A minibinder against a Pseudomonas DUF1257 protein

The target was a DUF1257 domain-containing protein from Pseudomonas. Its binding site consisted mainly of a helix and a neighboring strand near the C-terminus.

Target sequence: MSHIVKGQVTVAYSDAVVFKTALAELGIVLTNERLYRVMVGYTTERYDLVLQHPERPQFRLGFNLEDGRYMPYQEHYGDVGEWTRRVSAELADMYLAQHYAAALRAENYQVEIRRENGHLEVIAEEAVW

Starting binder, 63 residues: RRKRIRVRVDAAGFKDPDLLVEALKPLLEIIRRAKSDSTFRVEAERGDDMERLELEVENRPER

Co-folded model of the target and the binder:
């Protein structure tokens, strides 16, 4: 039976701007929206942020701001659950990359994020004056 | 010379990037003065866990 569960977190999602930037790299970002329960339908609950799969609108991962951190809520059943687990891992890496990139840009580096051999790298070069 | 910094992202284990970022800022001043290619490490402790950020720094010719 389908059920929305609170997900485990491995990264402290405390910076809202960095977090929304990371979400936008992975899908469509919605605010105050519902999740979809497999074989039940959209929830009555709304979540502060929702990451929607770019092509599968019922594939959604939810987040509520709790004690200064975004906490995940997700469908665990079927293909939706498989997607939410996969995208959650990608999000953790992207959040760290975007957070490091923001810190380096604040120090006047020109920064890009690259995917190299199955992982993300942050590449920063001093700005030319 | 210009510095190029490379950081490999790894979300394994619990990470609190705010702590690592705060430690990074003073290290950047040291990196700017370095004369040779170097590896620098930023570490933060939380309980028994150690978080680590490793920076590979290359000195590049100016353009």
């Amino acid at each position: 039976m389908s059920h929305i569960v609170k997900g485990q977190v491995t990264v402290a999602y405390s910076d809202a701007v960095v977090f929304k930037t990371a979400l936008a790299e992975l899908g469509i970002v919605l605010t105050n929206e519902r999740l979809y329960r497999v074989m039940v339908g959209y929830t009555t609950e709304r979540y502060d942020l929702v990451l929607q799969h770019p092509e599968r609108p019922q594939f959604r991962l939810g987040f509520n701001l709790e004690d200064g951190r975004y906490m995940p809520y997700q469908e665990h059943y079927g293909d939706v659950g498989e997607w939410t687990r996969r995208v959650s891992a990608e999000l953790a890496d992207m959040y760290l990359a975007q957070h490091y990139a923001a810190a380096l840009r604040a120090e006047n580096y020109q920064v890009e994020i690259r995917r190299e051999n199955g992982h993300l790298e942050v590449i920063a070069e001093e700005a030319v004056w | 010379r210009r510095k190029r910094i490379r950081v490999r992202v790894d979300a394994a284990g619990f990470k609190d990037p705010d702590l690592l970022v705060e430690a990074l800022k003073p290290l950047l001043e040291i990196i700017r003065r370095a004369k040779s290619d170097s590896t620098f490490r930023v570490e933060a402790e939380r309980g028994d866990d150690m978080e680590r950020l490793e920076l590979e720094v290359e000195n590049r010719p100016e353009r």

All structures and binding outcomes here came from computation, not from experiment.

In the starting model, the binder's first strand paired with the target's strand through backbone hydrogen bonds, while its helix lay against the target's helix. Each step altered the best design so far, called the incumbent.

The first step was Leu20→Phe, in the binder's helix, where leucine only grazed target Tyr100. The predicted result was an improvement, and the variant became the incumbent. Phenylalanine packed against target Tyr100, Ala103 and Leu104, and binder Val9 and Leu24 gained contacts on the same helix, though a few others were lost. The larger ring probably filled a hydrophobic space that leucine had left open.

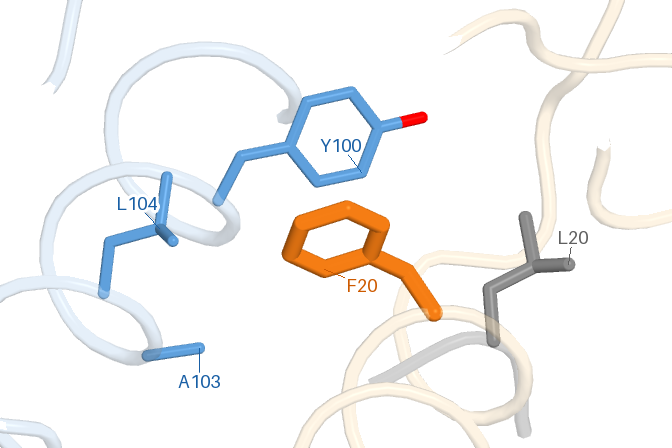
Leu20→Phe, with the old side chain in gray, the new one in orange, and target Tyr100, Ala103 and Leu104 in blue. Here and below, any dashes link polar atoms that lie close in one sampled model; the text follows the consensus of the predictions, so the two can differ.

Ala12→Gly changed a binder loop residue that had no steady contact with the target. On this prediction, binding would be weaker, and the incumbent stood. Glycine made no contact either, and although some contacts returned nearby, binder Phe20 lost target Ala103 and Leu104. A more flexible loop may have seated the following helix less well.

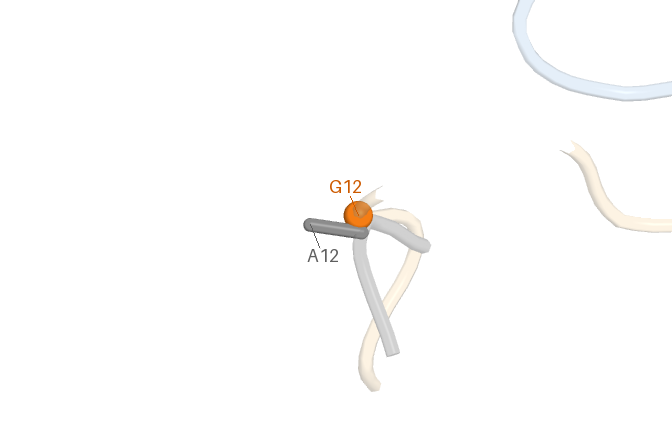
Ala12→Gly, with no target residue near enough to be drawn.

Arg4→Ala/Arg8→Val/Leu53→Arg changed three strand positions. Binder Arg4 had lain against target Ile123 and formed a salt bridge with Glu125, while Arg8 had touched target His119 and Leu53 target Tyr100. The variant's modelled binding fell far below the incumbent's. It could not be placed reliably on the target. Losing the salt bridge or bringing a charge into a hydrophobic contact could each have been responsible.

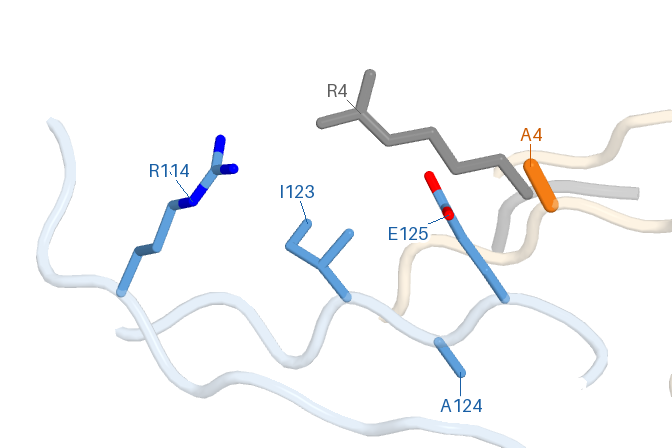
Arg4→Ala beside target Arg114, Ile123, Ala124 and Glu125.

Asp10→Pro replaced a binder loop residue whose negative charge sat close to that of target Asp93. With this change, the computed association seemed to deteriorate sharply. Proline rested against Asp93, but binder Ala11 lost both its backbone hydrogen bond to that residue and its contact with target Ala92. Proline's restricted backbone probably distorted the loop, outweighing any relief from repulsion.

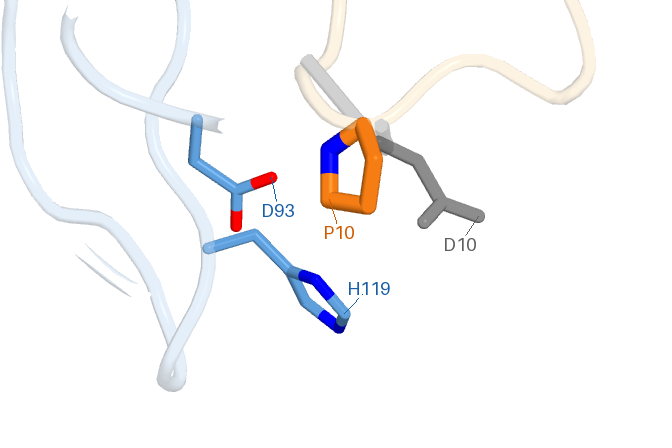
Asp10→Pro beside target Asp93 and His119.

Next came Phe14→Tyr/Leu24→Tyr/Arg32→Glu. In the incumbent, loop residue Phe14 brushed target Leu96 and Tyr100, helix residue Leu24 lay against target Ala103, Leu104 and Glu107, and binder Arg32 had no steady partner. The prediction was strongly unfavorable. No dependable bound arrangement emerged, so contacts could not single out a cause, although crowding by a tyrosine between the helices was plausible.

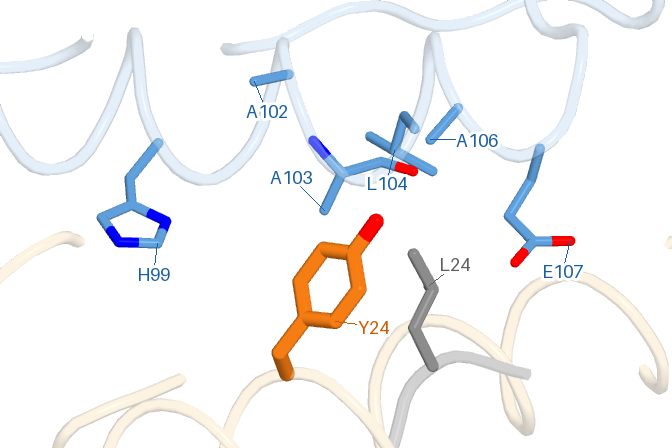
Leu24→Tyr, with the variant laid onto the earlier design's pose, near target Ala103, Leu104 and Glu107.

Thr39→Pro fell in the binder's second strand, at a position without steady target contact. In the model, this was a setback. Proline also stayed clear of the target, while binder Val9 lost target Tyr100 and a few contacts formed elsewhere. Proline lacks the amide hydrogen used in strand pairing, so it may have disturbed the binder's own sheet.

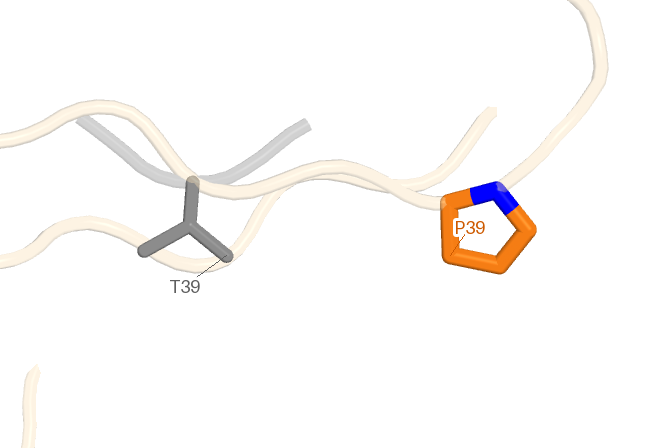
Thr39→Pro, with the old binder laid onto the new pose and no target residue close enough to draw.

Ile5→Trp changed a first-strand residue that packed against target Tyr109 and shared a backbone hydrogen bond with Ala124. Binding was predicted to be much weaker. The model found no convincing placement for the binder. The bulky indole probably could not fit beside Tyr109 while the two strands stayed paired.

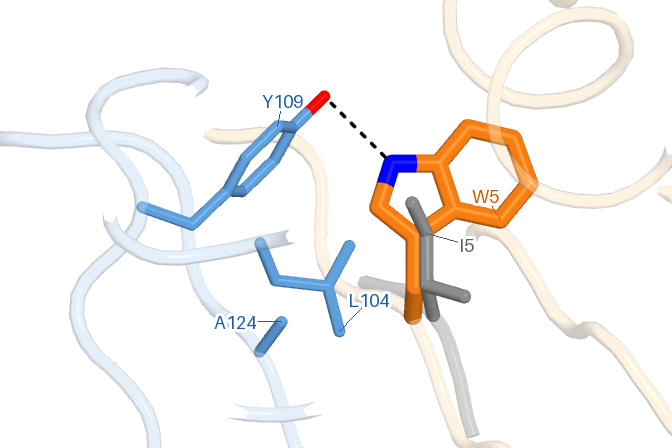
Ile5→Trp beside target Leu104, Tyr109 and Ala124.

Gly13→Ala/Lys15→Ala/Arg60→Leu altered three binder loop positions. Gly13 had no steady partner, Lys15 touched target Thr10, and Arg60 just reached target Glu125. The variant outperformed the incumbent in predicted binding, and all three changes were carried forward. Ala15 now packed against target Val11 and Leu60 against target Glu125, while Ala13 remained out of contact. A stiffer loop and added nonpolar packing may both have helped, but no single change could be credited.

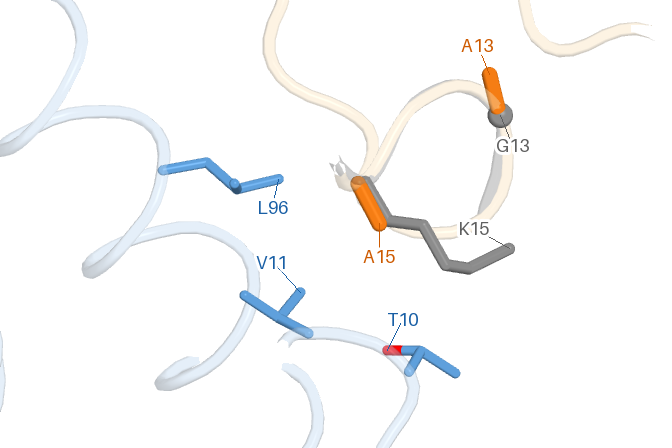
Gly13→Ala/Lys15→Ala near target Thr10, Val11 and Leu96.

Asp10→Thr/Ala11→Arg/Arg32→His followed. Binder Asp10 lay near target Asp93, and Ala11 touched target Ala92 and hydrogen-bonded to Asp93 through its backbone. Binder Arg32 by now formed a salt bridge with target Glu126. The modelled association appeared to worsen greatly. Arg11 paired with Asp93 and His32 hydrogen-bonded to target Tyr109 and Glu126, while Thr10 skimmed target Leu96 and Tyr100. However, binder Pro17, Phe20 and Leu24 each lost some packing, suggesting that the new polar contacts could not make up for a loosened helix.

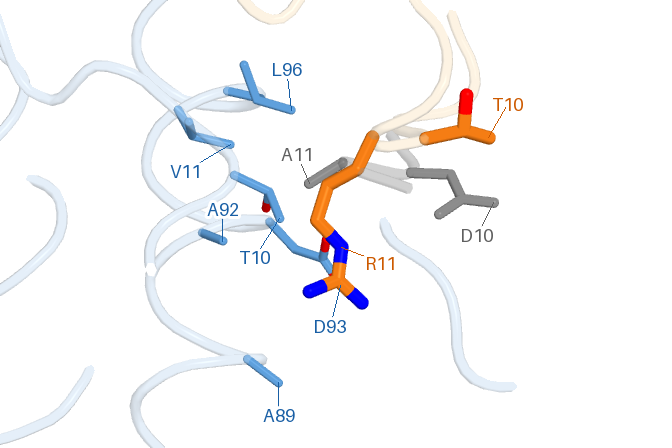
Asp10→Thr/Ala11→Arg near target Ala92, Asp93 and Leu96.

Arg2→His/Val7→Ile/Ala15→Val involved the binder's first strand and its flanking loops. Arg2 had formed a salt bridge with target Glu125 and contacted Glu126 and Val128, Val7 had met target Tyr100 and Val122, and Ala15 target Val11. The combination was computed to be highly unfavorable. Ile7 kept valine's contacts and Val15 added target Thr10, but His2 scarcely reached the target, and binder Phe20 and Leu60 lost packing. The missing salt bridge was one likely contributor.

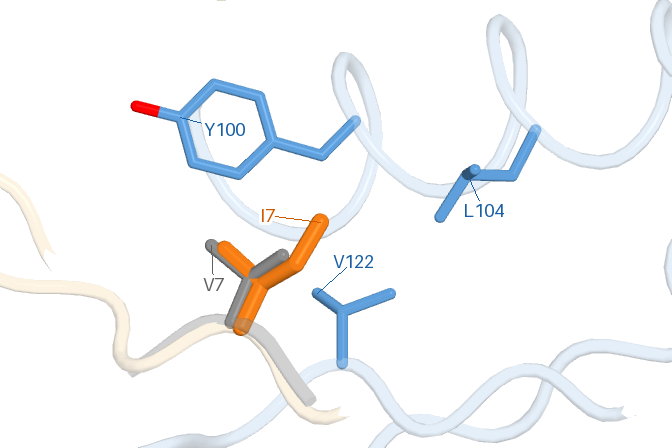
Val7→Ile beside target Tyr100, Leu104 and Val122.

Phe14→Ala/Ala15→Lys/Phe20→Leu shortened one binder side chain and restored two starting residues. Phe14 had lightly touched target Leu96 and Tyr100, Ala15 had met target Val11, and Phe20 had covered target Tyr100, Ala103 and Leu104. The step amounted to a predicted setback. Ala14 packed against target Leu96 and Lys15 made a backbone hydrogen bond with target Ala12, but Leu20 again only grazed Tyr100. This agreed with the first step on the value of the ring, without isolating it.

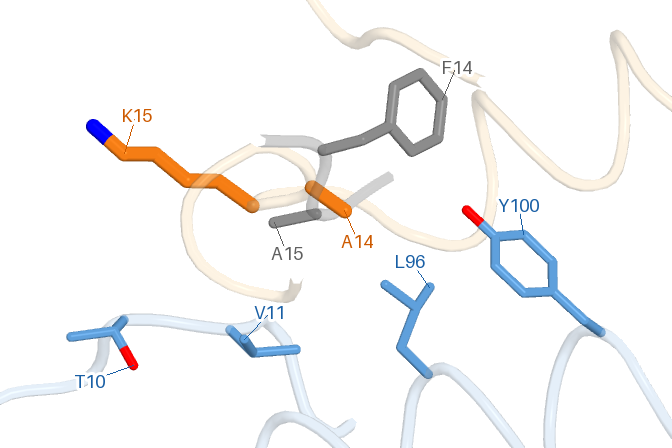
Phe14→Ala/Ala15→Lys near target Thr10, Val11, Leu96 and Tyr100.

Arg1→Leu changed the binder's first residue, which had only glancing contact with target Glu126. On this prediction, binding would be about the same, and the incumbent was kept. Leucine touched Glu126 just as lightly, and binder Arg2 lost its contact with target Val128. The terminal side chain probably contributed little.

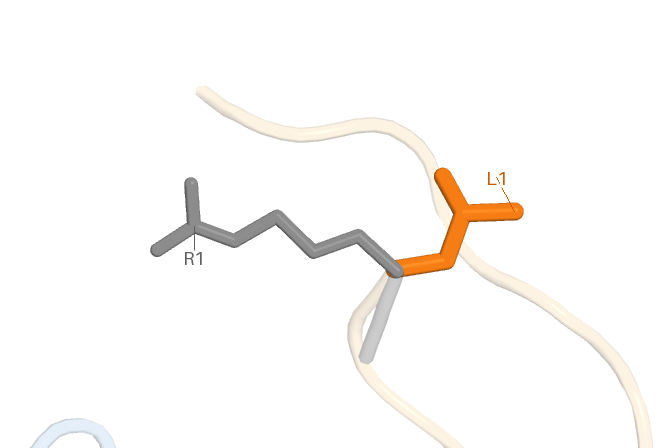
Arg1→Leu, with no target residue within drawing range.

Asp10→Pro was then tried on the current incumbent, whose aspartate still lay near target Asp93. The variant's expected binding fell far short of the incumbent's. This time no trustworthy complex was obtained. The loop apparently accommodated proline poorly, with or without alanines at binder positions 13 and 15.

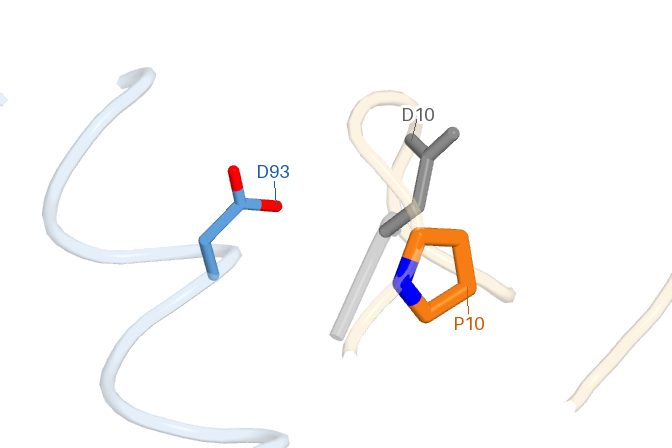
Asp10→Pro beside target Asp93.

Arg2→Asn replaced the binder arginine that paired with target Glu125, hydrogen-bonded to the Glu126 backbone and lay against Glu126 and Val128. In the model, the association seemed to deteriorate. Asparagine made only faint contact, and binder Lys3 lost part of its hold on Glu126. As with histidine earlier, a shorter and essentially uncharged side chain seemed unable to replace arginine at this acidic stretch.

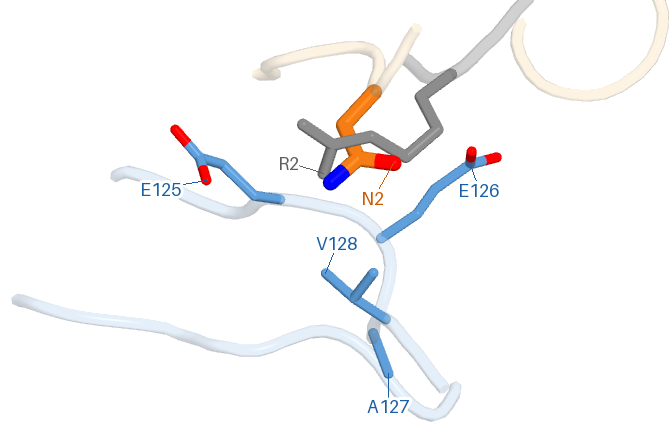
Arg2→Asn beside target Glu125, Glu126, Ala127 and Val128.

Leu24→Tyr was made alone, at the binder helix position that rested on target Ala103, Leu104 and Glu107. The computed effect was markedly unfavorable. Tyrosine packed against target Tyr100 and Ala103, while binder Phe20 lost Ala103 and Leu104, and binder Lys25 lost Glu107. The new ring probably competed with Phe20 for the same surface, which may also have hurt the earlier variant containing it.

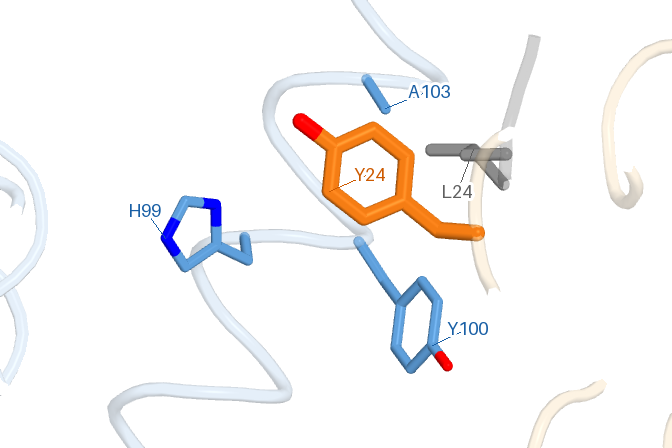
Leu24→Tyr, with the old binder laid onto the new pose, near target His99, Tyr100 and Ala103.

Arg4→Val/Ile5→Met/Leu60→Tyr changed binder residues along the target's strand. Arg4 had engaged target Ile123 and Glu125, Ile5 target Tyr109 and Ala124, and Leu60 target Glu125. The prediction was a large setback. With no reliable placement of the binder, the cause remained open, although the earlier variants altered at position 4 or 5 had fared similarly.

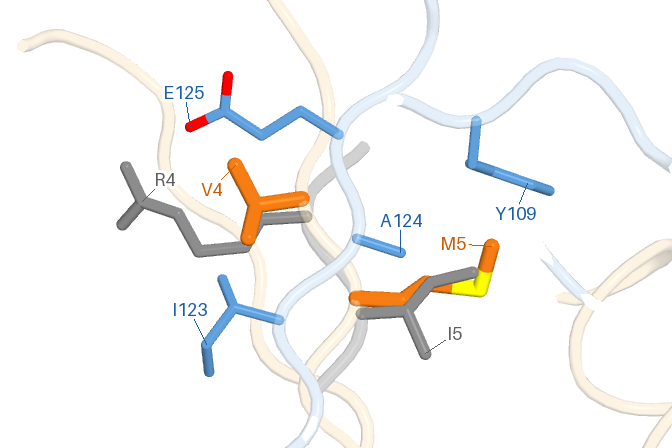
Arg4→Val/Ile5→Met beside target Tyr109, Ile123, Ala124 and Glu125.

The best design overall carried Gly13→Ala/Lys15→Ala/Leu20→Phe/Arg60→Leu. Its predicted binding was far better than that of the starting design, and its interface was modelled with confidence.

Final binder: RRKRIRVRVDAAAFADPDLFVEALKPLLEIIRRAKSDSTFRVEAERGDDMERLELEVENLPER

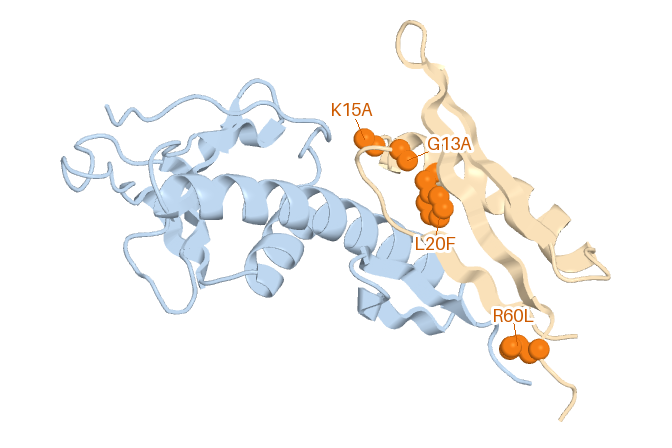
The whole final complex, with the target in pale blue, the binder in pale orange and the side chains that differ from the start as orange spheres.

Along the target's strand, the predictions favored backbone pairing through binder positions 3, 5, 7 and 9, with compact hydrophobic side chains at the last three. They also favored long, positive side chains at positions 2 and 4, facing target Glu125, although only Arg2 was tested alone. Against target Tyr100, Ala103 and Leu104, they favored an aromatic ring at binder position 20 beside the smaller leucine at 24. Alanines at 13 and 15 and leucine at 60 were favored as a group.

The predictions disfavored bulky rings at binder positions 5 and 24, proline at 10 or 39, and glycine at 12. They preferred designs that preserved both the strand pairing and the close packing of the helices, and new polar contacts did not compensate when that packing loosened.